Scientist: A loop methionine, surrounded by binder side chains, marks this site on a Chlamydomonas HicB-like antitoxin domain-containing protein. The binder is a nanobody.

The target sequence: MKVSFVGVHFVFGPEWNEIWVPDVGGACVMASSIDEAMADITSQLEACLEDYTDTGRDIPPASDEAKAMVKAADMLKDFQVEMPGAYPQPTAQHVVVVTCELMDGRDSANVPSSYVPSGPDKGKHQPIYAK

The starting nanobody: QVQLQESGGGLVQAGGSLRLSCAASGTIRNFNLMGWYRQAPGKERELVAGIFKKGITIYADSVKSRFTISRDNAKNTVYLQMNSLKPEDTAVYYCAAYSFNVSFGTYWGQGTQVTVSS

The predicted pose of the binder on its target:
Amino acid sequence: MKVSFVGVHFVFGPEWNEIWVPDVGGACVMASSIDEAMADITSQLEACLEDYTDTGRDIPPASDEAKAMVKAADMLKDFQVEMPGAYPQPTAQHVVVVTCELMDGRDSANVPSSYVPSGPDKGKHQPIYAK
Amino acid sequence: QVQLQESGGGLVQAGGSLRLSCAASGTIRNFNLMGWYRQAPGKERELVAGIFKKGITIYADSVKSRFTISRDNAKNTVYLQMNSLKPEDTAVYYCAAYSFNVSFGTYWGQGTQVTVSS
Repeated sequence: MKVSFVGVHFVFGPEWNEIWVPDVGGACVMASSIDEAMADITSQLEACLEDYTDTGRDIPPASDEAKAMVKAADMLKDFQVEMPGAYPQPTAQHVVVVTCELMDGRDSANVPSSYVPSGPDKGKHQPIYAK
Repeated sequence: QVQLQESGGGLVQAGGSLRLSCAASGTIRNFNLMGWYRQAPGKERELVAGIFKKGITIYADSVKSRFTISRDNAKNTVYLQMNSLKPEDTAVYYCAAYSFNVSFGTYWGQGTQVTVSS
């Protein structure tokens, strides 16, 4: 089945792009361009969600754009407090939508809610039924 | 569930070199950053060097050009080569690893003492 999550694209410097999916632990990538980051985060999100299903955990519910942006900002703030000097302040941050294929699950009744883009410029993704 | 094991600390004369190693074990996935912090008596813990999973490195100004961080992803190990050591480099050096997953958070080693005598 297809699942979608909101990602936050941070620009931390020249050729330093990261996409974080705040709802899914470990779903983050670093790349030299946004195009590379989008390709990489799709694969990384898929691997992270497989870890959820492989360990018997439910897939996390997807946040909307506003909640995901707040979560990502809080995560960066917490990280900068915990590990001072590790990350600079971002020069830009943008919302992206990350969609991947989730392998047949253990129980279809636990199909997670997924973010559906709200504008014509947010990208195209197939709808995912909420449980 | 994650353990960080430092090695390679010790006593060295000024101008000498040491190589620190930090091996991560346990359930290890997608650390965004691995590296070292240090803490001298009466001072706050400060960043020494870090390396991101795609190879971007960061250094404190005070160690730039003297220290080199590297990472062996196959061994889940990060290294710090410390050259041209100075007495002010004397501190406990802590390995650190970070994941954006709140459940795993920031992980710290027990620390290894580095003492640089003049």

Colleague: Numbering each chain sequentially, that is target Met83. All the structures and outcomes we discuss are predicted by a model, and none is measured.

Scientist: What does Thr106Ser do in the binder's CDR3?

Colleague: It ranks better and becomes the reference, the design we build on and compare against. Threonine rests against target Glu82 and Met83. Serine keeps both contacts and hydrogen-bonds to Glu82 through its side chain and backbone. Shedding the methyl group may let it approach the glutamate more easily.

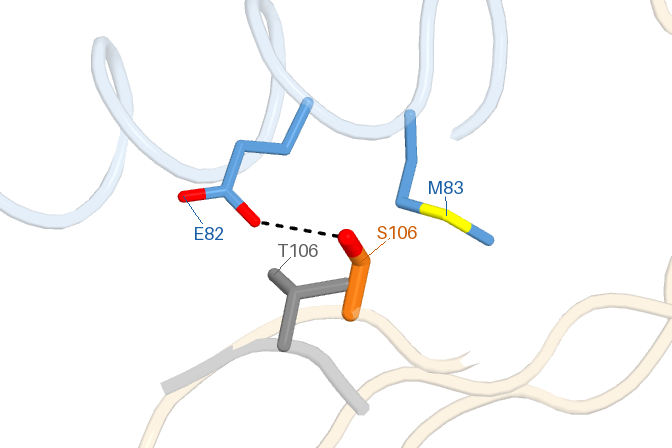
Thr106Ser beside target Glu82 and Met83, with the old side chain gray, the new one orange and target residues blue. The close-ups each come from a single predicted structure, whose polar contacts are dashed; the description keeps to bonds found in a majority of the models.

Scientist: And Leu33Thr, in CDR1?

Colleague: That variant ranks far worse, so leucine stays. It lies against target Phe79 and Met83, a greasy patch that a shorter, polar threonine probably covers poorly. The variant has no reliable placement, so its contacts are unknown.

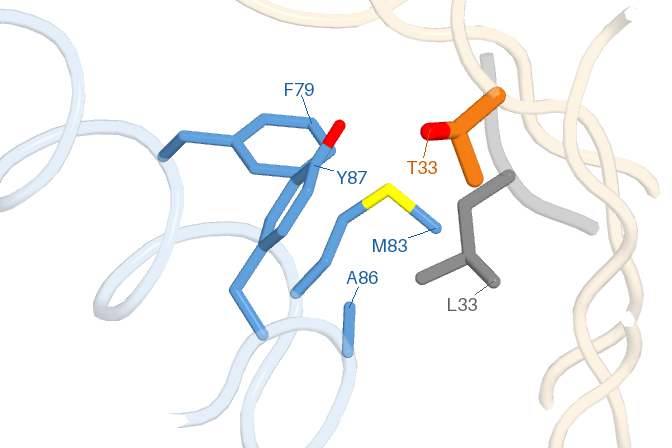
Leu33Thr near target Phe79, Met83, Ala86 and Tyr87.

Scientist: What about Tyr98Leu in CDR3?

Colleague: The ranking hardly moves, and the reference keeps tyrosine. Both side chains touch target Phe79 and Met83, while leucine trades target Glu82 for Tyr87. Binder Leu33 loses Phe79 and binder Ala96 loses Met83. An aromatic ring seems dispensable here.

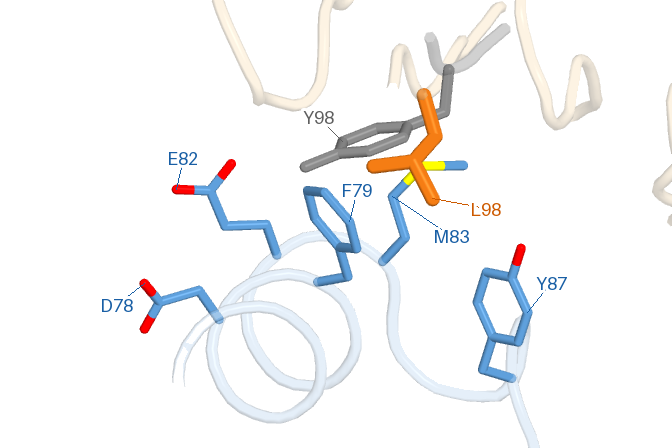
Tyr98Leu among target Phe79, Glu82, Met83 and Tyr87.

Scientist: Suppose the same loop takes Phe100Val/Asn101Ser.

Colleague: The modelled interaction gets stronger, and both are carried forward. Phenylalanine reaches target Trp20, Cys28, Met75 and Phe79. Valine retains only Phe79, along with the backbone hydrogen bond to target Gly26, which position 101 merely grazes either way. Meanwhile binder Asn32 gains target Phe79, and binder Leu33 gains target Ala86. Less bulk may let CDR1 settle closer, though neither substitution can be credited alone.

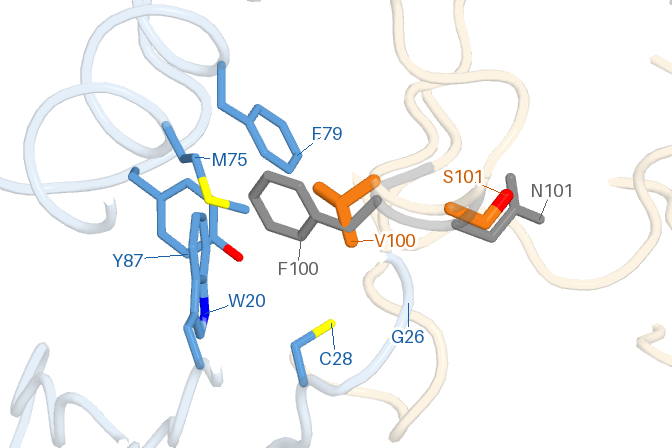
Phe100Val/Asn101Ser with target Trp20, Gly26, Cys28, Met75 and Phe79.

Scientist: How does Phe52Tyr fare in CDR2?

Colleague: It ranks far worse and is dropped. Phenylalanine nestles against target Trp16, Met30 and Tyr87. Tyrosine hydrogen-bonds to the backbone of target Ala86 but loses Tyr87, and binder Asn32 and Leu33 come away from Phe79. Accommodating the hydroxyl apparently costs more in packing than its bond returns.

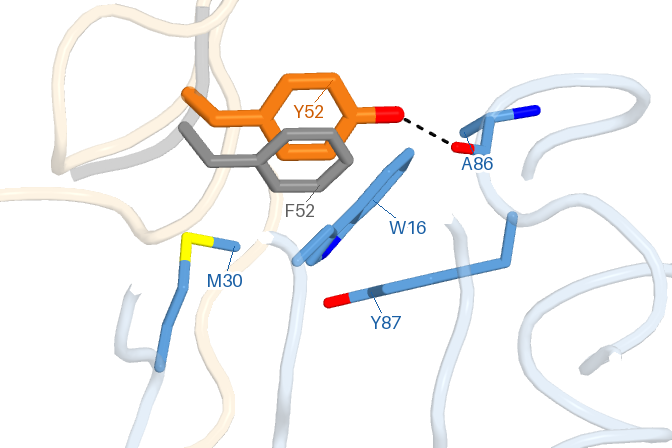
Phe52Tyr beside target Trp16, Met30, Ala86 and Tyr87.

Scientist: What happens with Asn32Tyr in CDR1?

Colleague: This one ranks better and is the new reference. Asparagine touches only target Phe79. Tyrosine keeps that, extends to target Glu18, Cys28 and Met30, and hydrogen-bonds to Glu18. A ring with a polar tip plausibly suits these strands, where nonpolar side chains adjoin an acid. Binder Phe104 also picks up target Met75.

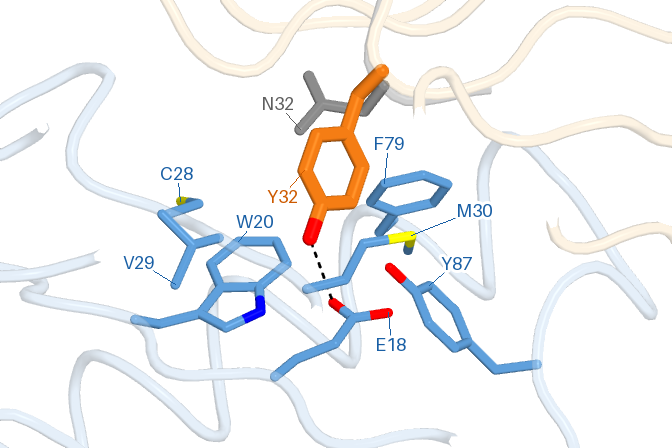
Asn32Tyr with target Glu18, Cys28, Met30 and Phe79.

Scientist: And Ile56Asn in CDR2?

Colleague: It comes out about level, so isoleucine remains. Asparagine keeps target Met30, gives up Trp16 and hydrogen-bonds to target Ser32. Other contacts shift in both directions, and the gains may simply offset the losses.

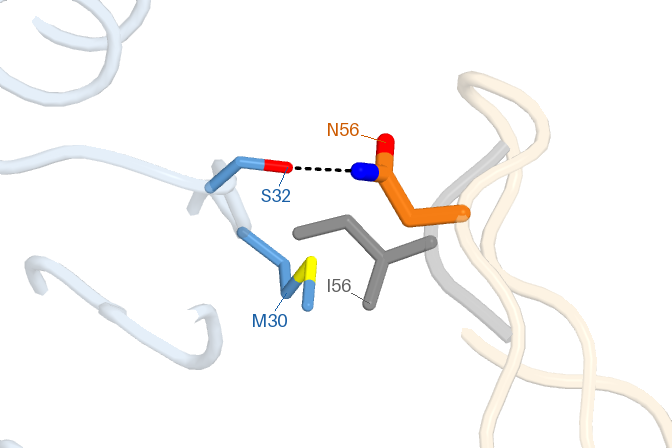
Ile56Asn near target Met30 and Ser32, with the old binder overlaid on the new pose.

Scientist: What of Ile58Met/Ser101Tyr, spanning CDR2 and CDR3?

Colleague: The modelled interaction gets weaker, and the reference stands. Isoleucine touches target Trp16 and Ala86, whereas methionine holds only Ala86. Tyrosine leans on target Gly26, which serine just brushes. Either the lost contact or the added bulk could be responsible.

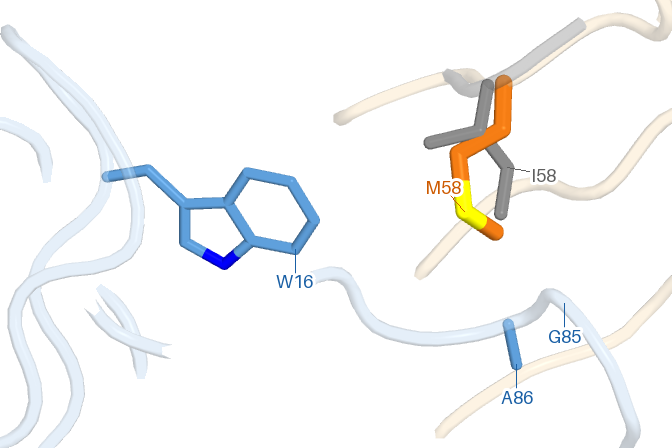
Ile58Met beside target Trp16, Gly85 and Ala86.

Scientist: How about Tyr32Leu/Phe52Tyr, in CDR1 and CDR2?

Colleague: The pair ranks far worse and is set aside. Of Tyr32's partners, leucine keeps only target Cys28, forfeiting the Glu18 hydrogen bond. Binder Tyr52 again exchanges target Tyr87 for a bond to the Ala86 backbone. That substitution is damaging by itself, so leucine's share is uncertain.

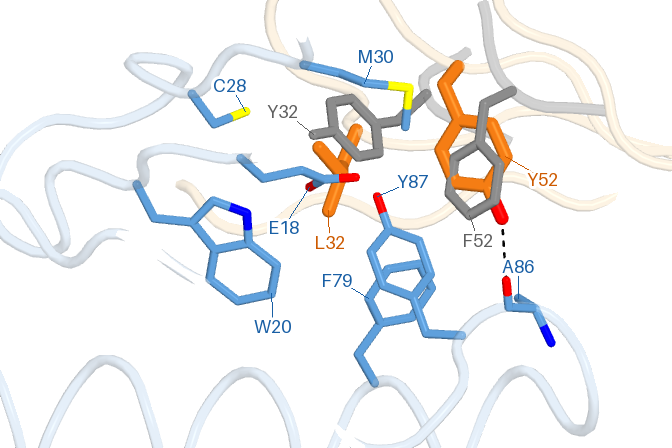
Tyr32Leu/Phe52Tyr among target Glu18, Cys28, Met30, Ala86 and Tyr87.

Scientist: What does Tyr98Trp do in CDR3?

Colleague: It makes the modelled interaction much weaker, so it isn't kept. Tryptophan meets the same target residues as tyrosine: Phe79, Glu82 and Met83. However, binder Ala96 loses Met83 and binder Val100 loses Phe79, suggesting that the larger ring holds its neighbours off the surface.

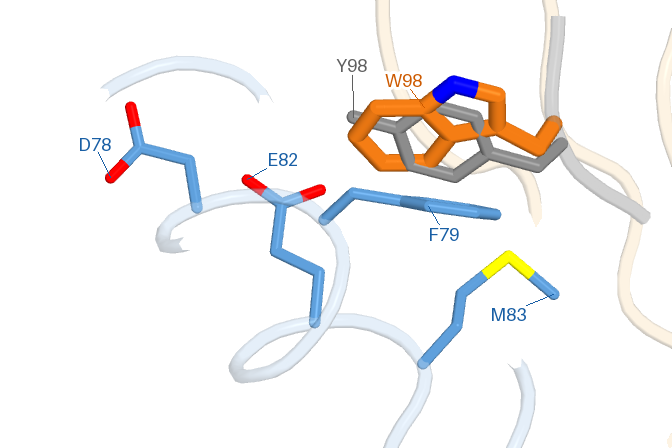
Tyr98Trp with target Asp78, Phe79, Glu82 and Met83.

Scientist: And Lys54Arg/Gly105Asp, in CDR2 and CDR3?

Colleague: This variant ranks far worse, and neither change stays. Arginine preserves lysine's salt bridges to target Glu36 and Asp40 but loses Met30. Glycine skims target Glu82, while aspartate finds no lasting partner. Binder Tyr32 and Leu33 lose Phe79, and Val100 loses its backbone bond to target Gly26. Aspartate might repel Glu82 or reshape the loop, but its effect can't be separated from arginine's.

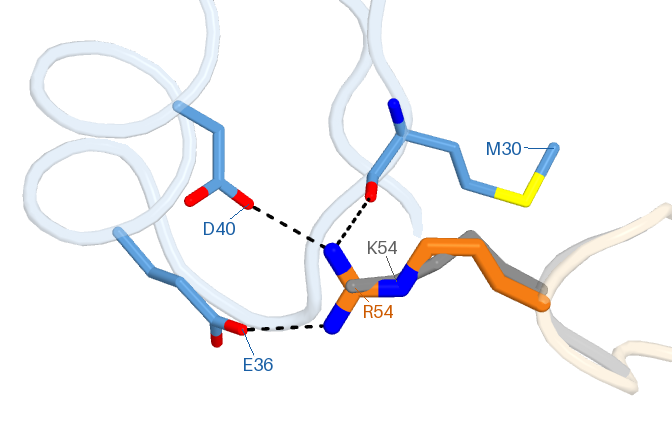
Lys54Arg near target Met30, Glu36 and Asp40.

Scientist: What comes of Tyr32Phe/Tyr98Trp/Ser106His, across CDR1 and CDR3?

Colleague: It ranks far worse, leaving the reference unchanged, and its pose is too uncertain to read. It removes the hydroxyls from the binder residues that bond to target Glu18 and Glu82, and includes the tryptophan that fares badly alone. Any of these could contribute.

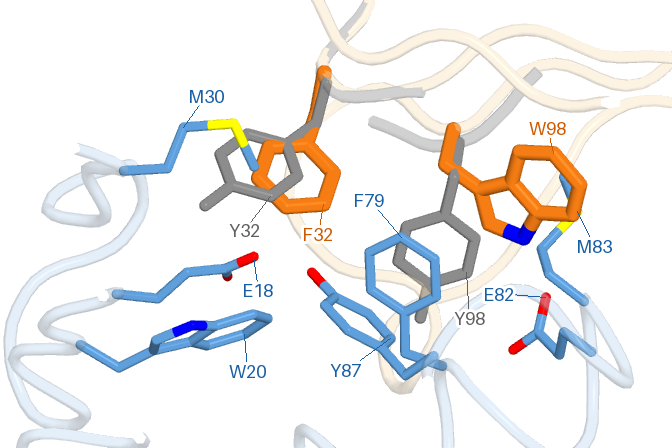
Tyr32Phe/Tyr98Trp overlaid on the earlier design's pose, near target Glu18, Phe79, Glu82 and Met83.

Scientist: And Phe52Met/Tyr98Ser, in CDR2 and CDR3?

Colleague: Again the ranking is far worse, and the variant is discarded. In the reference, Phe52 covers target Trp16, Met30 and Tyr87, while Tyr98 covers Phe79, Glu82 and Met83. A flexible methionine and a small, polar serine probably supply too little packing, though there is no trustworthy structure to confirm it.

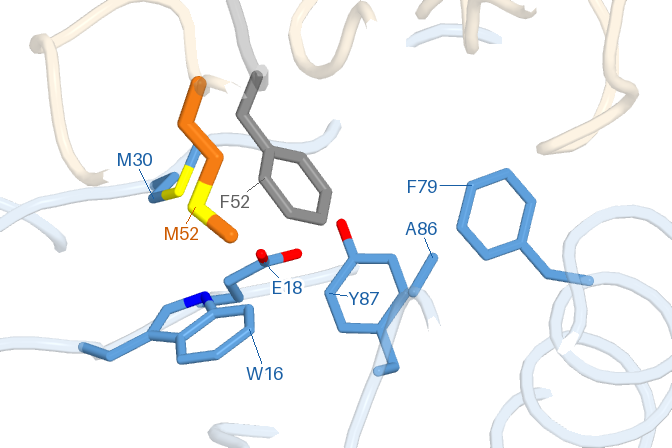
Phe52Met among target Trp16, Glu18, Met30 and Tyr87.

Scientist: What about Arg29Val/Phe104Ile, in CDR1 and CDR3?

Colleague: The modelled interaction gets stronger, and both join the reference. Binder position 29 has no persistent target contact before or after, and isoleucine loses phenylalanine's contact with target Met75. The contacts don't explain this gain.

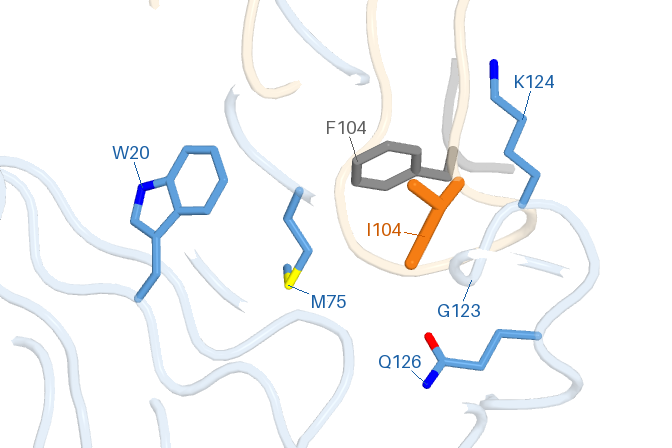
Phe104Ile with target Trp20, Met75 and Lys124.

Scientist: How does Asn30Arg/Ile58Met/Tyr98Leu do, with a substitution in each CDR?

Colleague: It ranks better, and all are kept. Binder position 30 makes no stable contact either way. Met58 holds target Trp16 but loses Ala86, while Leu98 holds target Phe79 and Met83 but loses Glu82. Elsewhere, binder Tyr32 leaves target Met30 and hydrogen-bonds to the backbone of target Val29, and framework Leu47 moves from target Gly85 to Ala86. Tyr98Leu alone is neutral in an earlier reference, and Ile58Met appears in a weaker-ranking pair, so the benefit may depend on context.

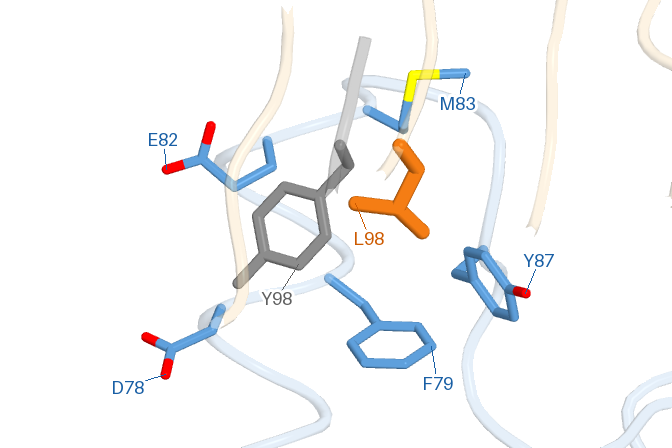
Tyr98Leu beside target Asp78, Phe79, Glu82 and Met83.

Scientist: Which design is best overall?

Colleague: That latest reference, which ranks far better than the start and has a confidently predicted interface. It carries Arg29Val/Asn30Arg/Asn32Tyr/Ile58Met/Tyr98Leu/Phe100Val/Asn101Ser/Phe104Ile/Thr106Ser.

Its sequence: QVQLQESGGGLVQAGGSLRLSCAASGTIVRFYLMGWYRQAPGKERELVAGIFKKGITMYADSVKSRFTISRDNAKNTVYLQMNSLKPEDTAVYYCAALSVSVSIGSYWGQGTQVTVSS

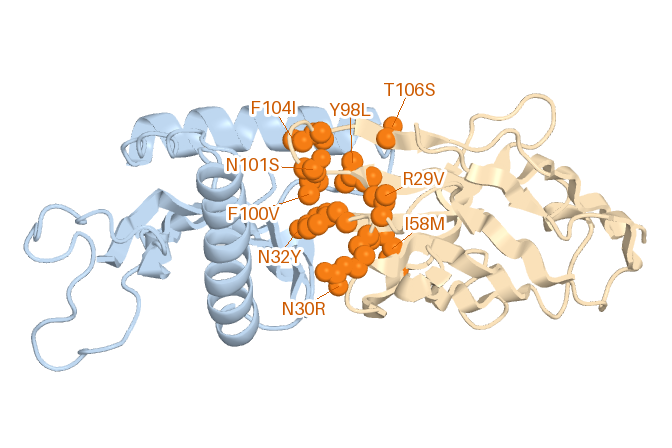
The final complex, with the target pale blue, the binder pale orange and side chains that differ from the start as orange spheres.

Scientist: So what does this target want from a binder?

Colleague: The predictions favor moderately sized nonpolar side chains around target Phe79 and Met83, supplied by binder Leu33, Leu98 and Val100, with framework Tyr37 alongside. They favor phenylalanine at binder position 52, against target Trp16, Met30 and Tyr87. Around that packing, the target's acids take polar partners: binder Tyr32 for Glu18, Ser106 for Glu82, and Lys54 for Glu36 and Asp40. The CDR3 backbone pairs with target Gly26.

They disfavor threonine at binder position 33, tyrosine at 52 and tryptophan at 98, while Lys54Arg/Gly105Asp and Phe52Met/Tyr98Ser fare poorly as pairs. In these models, added bulk or a new hydrogen bond is best avoided when it pulls neighbouring side chains off the hydrophobic patch with little in return.